The target was a DUF721 domain-containing protein from the Parcubacteria group, and the sequence used may represent just one domain of it. The site was a helical surface with a mix of aromatic, aliphatic and polar side chains.

Target sequence: MTKSLAEIMKLSRVGIDEFDVRYWVQRYVEGLLGGGVRCREVKGGRMVLVAESACLRQELYLLKEDLRVAVQQNTGYEAREIEVGYL

The binder was a nanobody, which started as: QVQLVESGGGLVQAGDSLRLSCAASGRTSSLKTMAWFRQAPGKEREFVAAIDLEEGFMYYADSVRGRFTISKDNAKNTVNLRMNSLKSEDTAIYYCAASRRPLIFRYLKVGNFDYWGQGTQVTVSS

Predicted complex (target, then binder):
């Protein structure tokens, strides 16, 4: 049974679980760019995103600041470093 | 065609709370984002809050974060704006807007929204 993003945000309001943030980010970037992107890791303020093509990697790179804002406002997590790589 | 109808505006005192609602009707299946904008006298229409209709992602303008809460009713294509701790600076006409675009922060500008309501007046007196 898959938790909705609204349910994840509600459950993590008090404490921020980096696994829940990774799942949230995965849903967010997939919703914007489709299945060729993935959130590989969220740990210690560092987020690693990967994409299967150079085009998608460029889209992720251009979205870095939007992603930082979205994650902070929707989960409370501060993404101090966002890296974009190859899937 | 999509129609947006706002409700809930009114006159309140500073520190009060108010709840705005926006109902979307018509061909709503293509909508991805709903948002609130506001326009004070003599100022440009500015972004207030937005929500993704599918997943519920949210964005807020800095001036309202922590005081305003946007929410959606999944079954009705209705969004609400609960406004707490109202200030005189919040006095404005509040507009509901909707877009077929996905919710991306840098695209939260007037020109990126396809549909607009008529607006509802919120007046905050001291």

Every structure here was modelled, and every verdict on binding was a prediction drawn from the modelled interface, not a measurement. Residues are numbered sequentially along each chain, not by an antibody scheme. Each variant was compared with its parent, the best design up to that point.

The first variant put tyrosine in place of Phe57 and aspartate in place of Tyr59 in the nanobody's CDR2 loop, with leucine in place of Arg106 in CDR3. The starting design had no reliable pose, so the old residues had no contacts to assign. The substitutions were computed to be unfavorable. The pose stayed uncertain and offered no explanation.

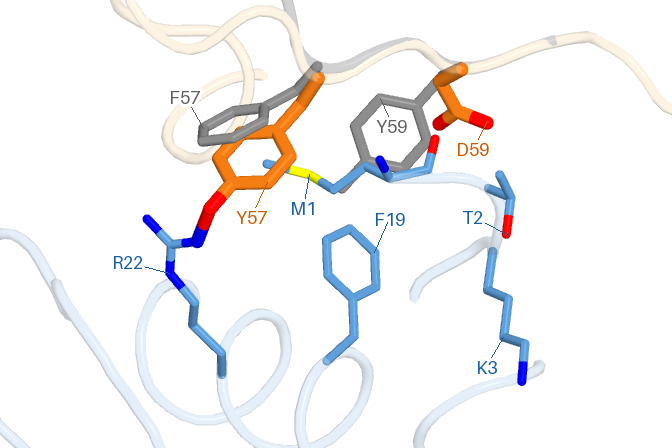
Aspartate in place of Tyr59 and tyrosine in place of Phe57 near target Phe19 and Arg22, with the parent overlaid on the new pose (old side chains gray, new orange, target blue). Each close-up shows one of several predicted models, with close polar atoms joined by dashes; the text counts only contacts that most of the models share.

Again from the unplaced starting design came tyrosine in place of both Leu103 and Phe105, and serine in place of Arg106. This more polar CDR3 was also computed to be unfavorable, with no dependable contacts to say why.

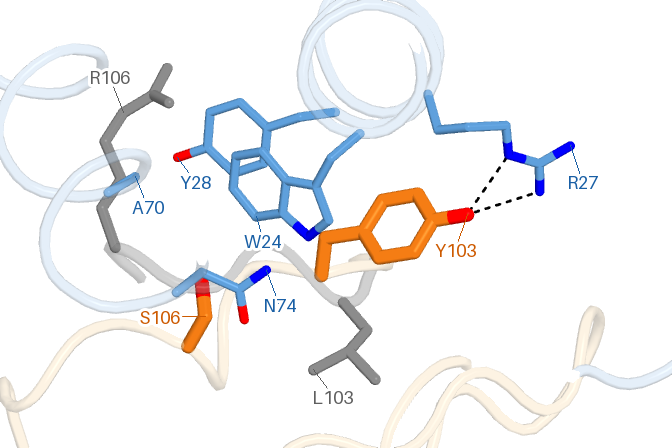
Tyrosine in place of Leu103 and serine in place of Arg106 near target Trp24 and Tyr28, with the parent overlaid on the new pose.

The next variant of the starting design combined isoleucine in place of Met58, proline in place of Ile104, tyrosine in place of Phe105 and serine in place of Arg106. It was computed to be strongly favorable and became the parent.

A credible pose now emerged. The binder's Pro104 nestled against target Leu32, Leu63 and Asp66, and Tyr105 lay on target Val69. Ser106 hydrogen-bonded to target Asp66 through both backbone and side chain, while the Ile58 backbone bonded to target Asn74. Proline may have stiffened the loop into a shape that fitted the leucines, though no substitution was isolated. Tyr105 and Ser106 had not been enough in the previous variant.

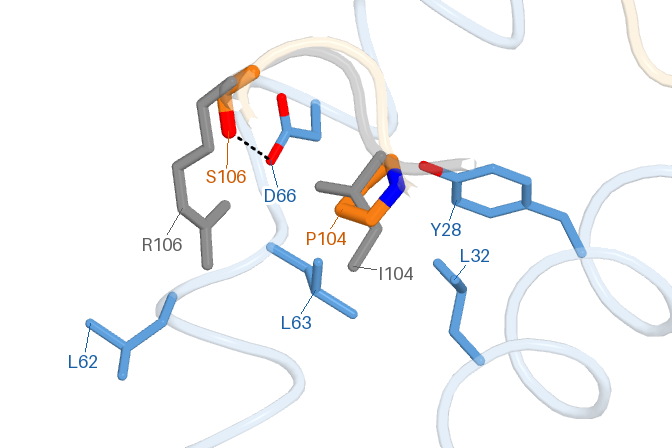
Proline in place of Ile104 and serine in place of Arg106, with target Leu32, Leu63 and Asp66.

Methionine in place of Ile58 and arginine in place of Ser106 then came with leucine in place of both Pro102 and Tyr107. In the parent, Ile58 and Ser106 bonded to target Asn74 and Asp66, Pro102 rested on target Leu32, and Tyr107 grazed Asp66. The set was computed to be strongly unfavorable. Arg106 formed a salt bridge with Asp66 and the binder's Tyr59 gained a hydrogen bond to target Tyr28, but Leu102 shifted to target Gly31 and Leu107 made no lasting contact. The new polar contacts may have come at the cost of loop fit.

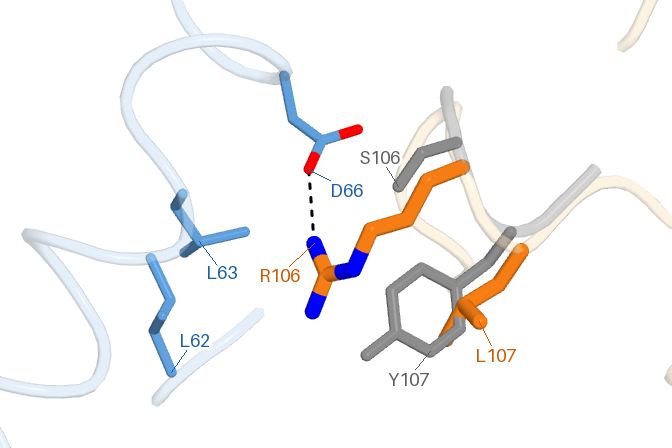
Arginine in place of Ser106 and leucine in place of Tyr107, with target Leu62, Leu63 and Asp66.

A related variant repeated the substitutions at 58 and 106, adding arginine in place of the lightly engaged Tyr107 and glutamate in place of Gly111, which had no steady partner. It too was computed to be very unfavorable. Arg106 again paired with target Asp66 and also reached the backbone of target Leu62, while Arg107 and Glu111 found no partners. These contacts did not explain the loss, although arginine may have been too bulky at 106.

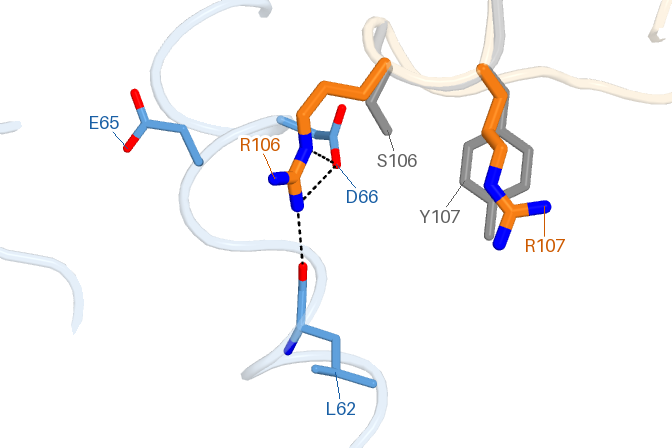
Arginine in place of both Ser106 and Tyr107 near target Leu62, Glu65 and Asp66, with the parent overlaid on the new pose.

The parent's Phe57 lay against target Trp24, Arg27 and Tyr28, its Tyr59 against Ala70, and its Leu103 just within reach of Leu32. Leucine in place of Phe57, with phenylalanine in place of both Tyr59 and Leu103, was computed to be highly unfavorable. No reliable pose remained. One possible cause was that leucine could not match a flat ring among the target's aromatic side chains.

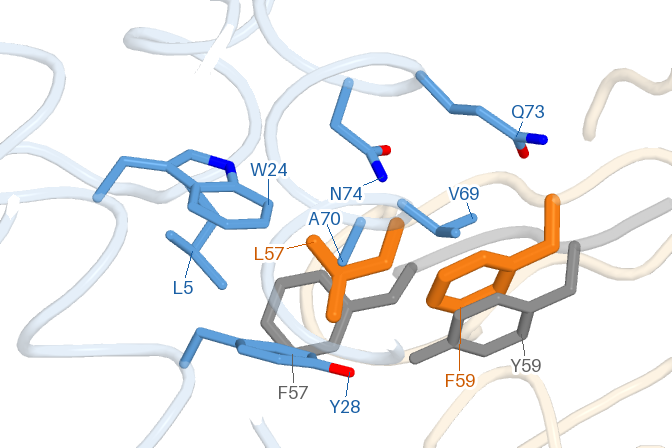
Leucine in place of Phe57 and phenylalanine in place of Tyr59, with target Trp24, Tyr28 and Ala70.

Next came threonine in place of both Ile58 and Tyr105, isoleucine in place of Pro104 and leucine in place of Tyr107. Between them, the old residues had touched target Asn74, Val69, Leu32, Leu63 and Asp66. The result was computed to be sharply unfavorable, and the binder could no longer be placed with confidence. Losing proline's rigidity or the ring at 105 could each have contributed.

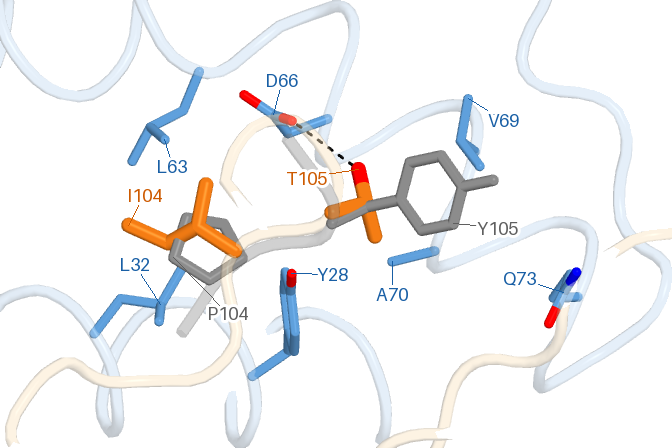
Isoleucine in place of Pro104 and threonine in place of Tyr105, with target Leu32, Leu63 and Val69.

Another variant carried proline in place of Gly56, serine in place of Leu103, phenylalanine in place of Ser106 and tryptophan in place of Tyr107. Of the old residues, only Ser106, bonded to target Asp66, had made more than glancing contact. Computed to be strongly unfavorable, this variant also lacked a trustworthy pose. Phenylalanine has no hydroxyl to offer Asp66, and the large rings may have crowded the loop.

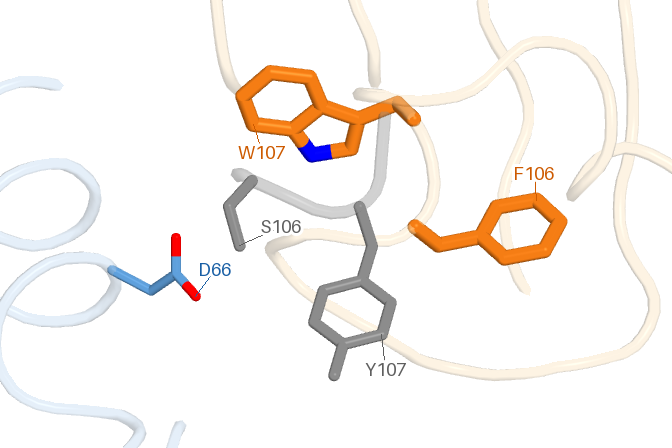
Phenylalanine in place of Ser106 and tryptophan in place of Tyr107 near target Asp66, overlaid on the parent's pose.

Arginine in place of Pro102, proline in place of Leu103 and serine in place of Tyr105 altered residues that had met target Leu32 and Val69. Together they were computed to be unfavorable by a wide margin. The pose became uncertain, perhaps because serine left Val69 uncovered or the relocated proline bent the loop differently.

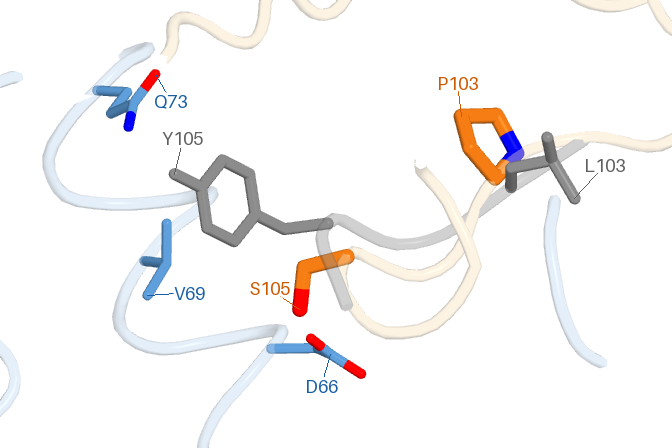
Serine in place of Tyr105 and proline in place of Leu103 near target Asp66, Val69 and Gln73, overlaid on the parent's pose.

Leucine in place of Phe57 returned, alongside valine in place of Ile58, glutamate in place of Leu103 and glutamine in place of Tyr107. The old CDR2 pair had engaged the target's aromatic patch and Asn74, while the CDR3 pair only brushed the surface. The combination was computed to be very unfavorable and gave no dependable pose. The missing ring at 57 was again a suspect, though not the only one.

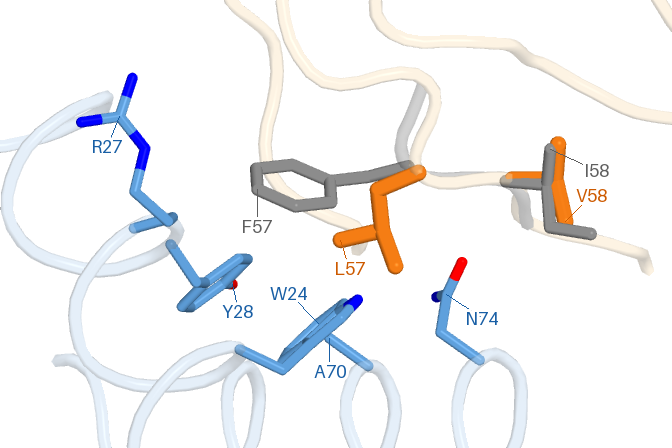
Leucine in place of Phe57 and valine in place of Ile58 near target Trp24, Tyr28 and Asn74, overlaid on the parent's pose.

The following variant had serine in place of Tyr59, proline in place of Arg100 and phenylalanine in place of Tyr105. The tyrosines had rested on target Ala70 and Val69, and Arg100 had no regular partner. These substitutions were computed to be favorable and were all carried forward. Phe105 still covered Val69, suggesting that the hydroxyl was dispensable. Ser59 only skimmed target Gln73, and Pro100 made no steady contact, so any benefit from it probably came through loop shape.

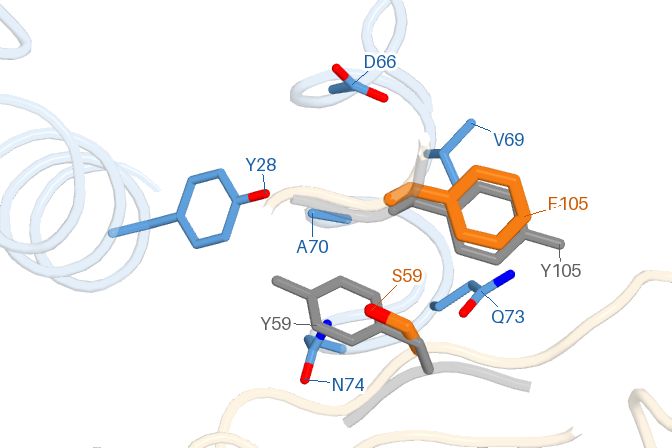
Phenylalanine in place of Tyr105 and serine in place of Tyr59, with target Val69, Ala70 and Gln73.

Glutamine in place of Pro102, which had leaned on target Leu32, was tried alone. It was computed to be favorable, giving a new parent. Gln102 kept the Leu32 contact, added target Gly31 and hydrogen-bonded to the backbone of target Tyr28. Its side chain apparently had the length to lie along the helix while its amide reached a main-chain partner.

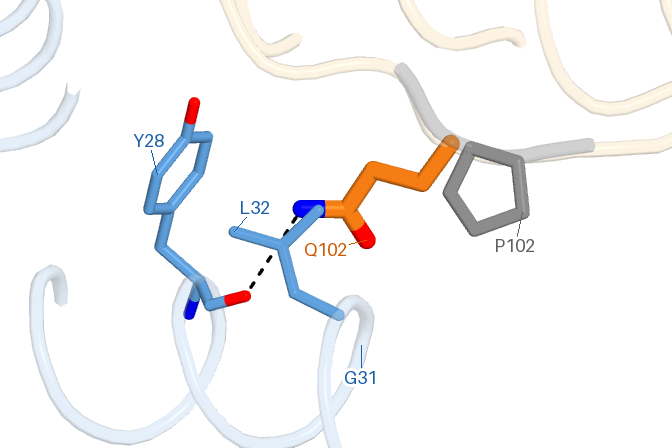
Glutamine in place of Pro102, with target Tyr28, Gly31 and Leu32.

Arginine in place of that Gln102 was then combined with asparagine in place of Ile58, phenylalanine in place of Ser59 and methionine in place of Phe105. The latter three had touched target Asn74, Gln73 and Val69. This variant was computed to be strongly unfavorable. Phe59 and Met105 gained contacts and Asn58 kept the backbone bond, but Arg102 lost target Tyr28 and Leu32, and Pro104 no longer pressed on target Asp66. Those losses may have outweighed the gains.

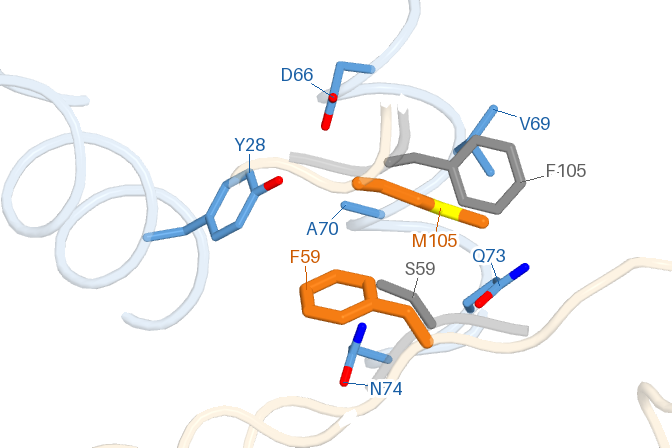
Methionine in place of Phe105 and phenylalanine in place of Ser59, with target Tyr28, Val69 and Ala70.

The binder's Gly111 still had no steady target contact. On its own, glutamate in place of Gly111 was computed to be about neutral and was not kept. Glu111 found no partner either, which suggested that it had not driven the earlier loss in which it took part.

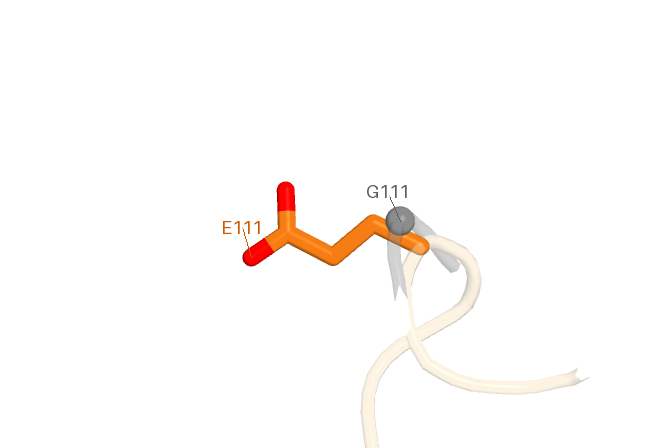
Glutamate in place of Gly111, with no target residue near enough to draw.

Asparagine in place of Ser106 changed only the residue that hydrogen-bonded to target Asp66. The effect was computed to be highly unfavorable. Asn106 kept both kinds of bond and added packing against Asp66, so lost contacts were not the explanation. More likely the position had room only for a small side chain, in keeping with the arginine and phenylalanine variants.

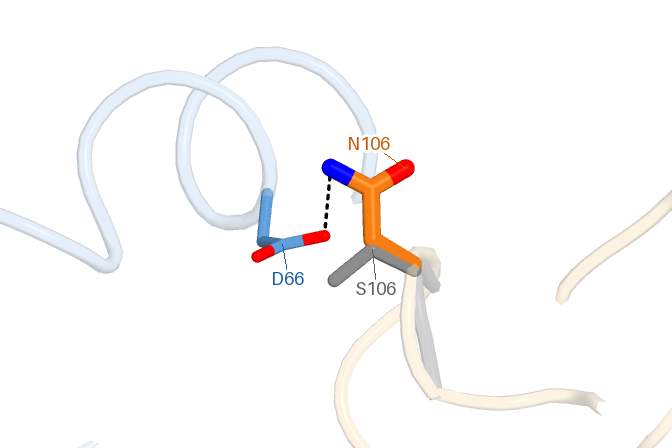
Asparagine in place of Ser106, with target Asp66.

A further variant brought valine in place of Glu55, phenylalanine in place of Leu103, and leucine in place of both Pro104 and Phe105. Glu55 had formed a salt bridge with target Arg27, Leu103 had grazed target Tyr28 and Leu32, and the other two had covered the target's leucines and Val69. The outcome was computed to be very unfavorable, with no credible pose. Hydrophobic side chains alone seemed unable to replace the charge pair and the loop's particular shape.

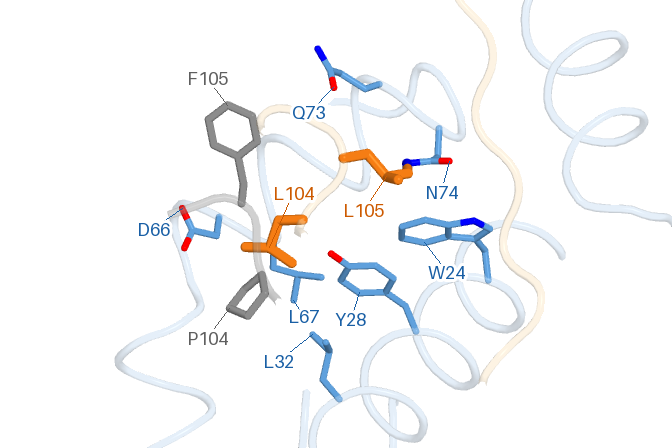
Leucine in place of both Pro104 and Phe105, with target Tyr28, Leu32 and Asp66.

Glutamine in place of Phe57, phenylalanine in place of Gln102 and arginine in place of Ser106 changed residues that had met the target's aromatic patch, Tyr28 backbone and Asp66, respectively. The trio was computed to be strongly unfavorable, and the pose became unreliable. Each substitution plausibly disturbed an anchor, but their effects could not be separated.

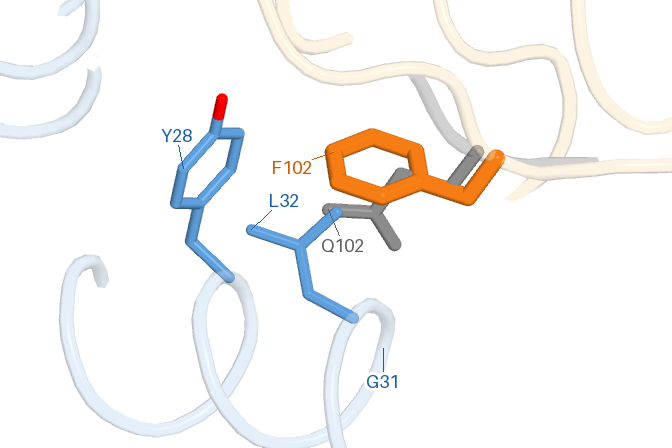
Phenylalanine in place of Gln102 near target Tyr28, Gly31 and Leu32, overlaid on the parent's pose.

The best design overall was therefore the variant that introduced Gln102. It differed from the start by Ile58, Ser59, Pro100, Gln102, Pro104 and Ser106, had a confidently modelled interface, and was computed to be far more favorable.

Final sequence: QVQLVESGGGLVQAGDSLRLSCAASGRTSSLKTMAWFRQAPGKEREFVAAIDLEEGFISYADSVRGRFTISKDNAKNTVNLRMNSLKSEDTAIYYCAASPRQLPFSYLKVGNFDYWGQGTQVTVSS

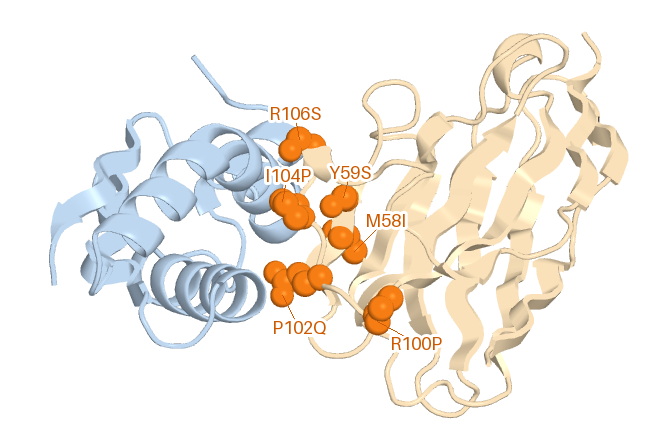
The final complex, with the target pale blue, the binder pale orange and side chains that differ from the start as orange spheres.

For this target, the predictions favored a closely fitted CDR3: glutamine at 102 to reach the target's Tyr28 backbone, proline at 104 against its Leu32 and Leu63, an aromatic ring at 105 over its Val69, and a small serine at 106 bonded to its Asp66. Of these, only the choices at 102 and 106 were backed by single substitutions. In CDR2, the favored design held Glu55 opposite target Arg27, Phe57 against target Trp24, Arg27 and Tyr28, and the backbone of residue 58 on target Asn74. Framework residues Tyr60 and Arg65 added contacts with target Gln73.

The predictions argued against larger side chains at 106, even one offering a salt bridge, and against combinations that removed the rings at 57 and 105 or the proline at 104. Side chains that fitted the surface appeared to matter more than extra contacts.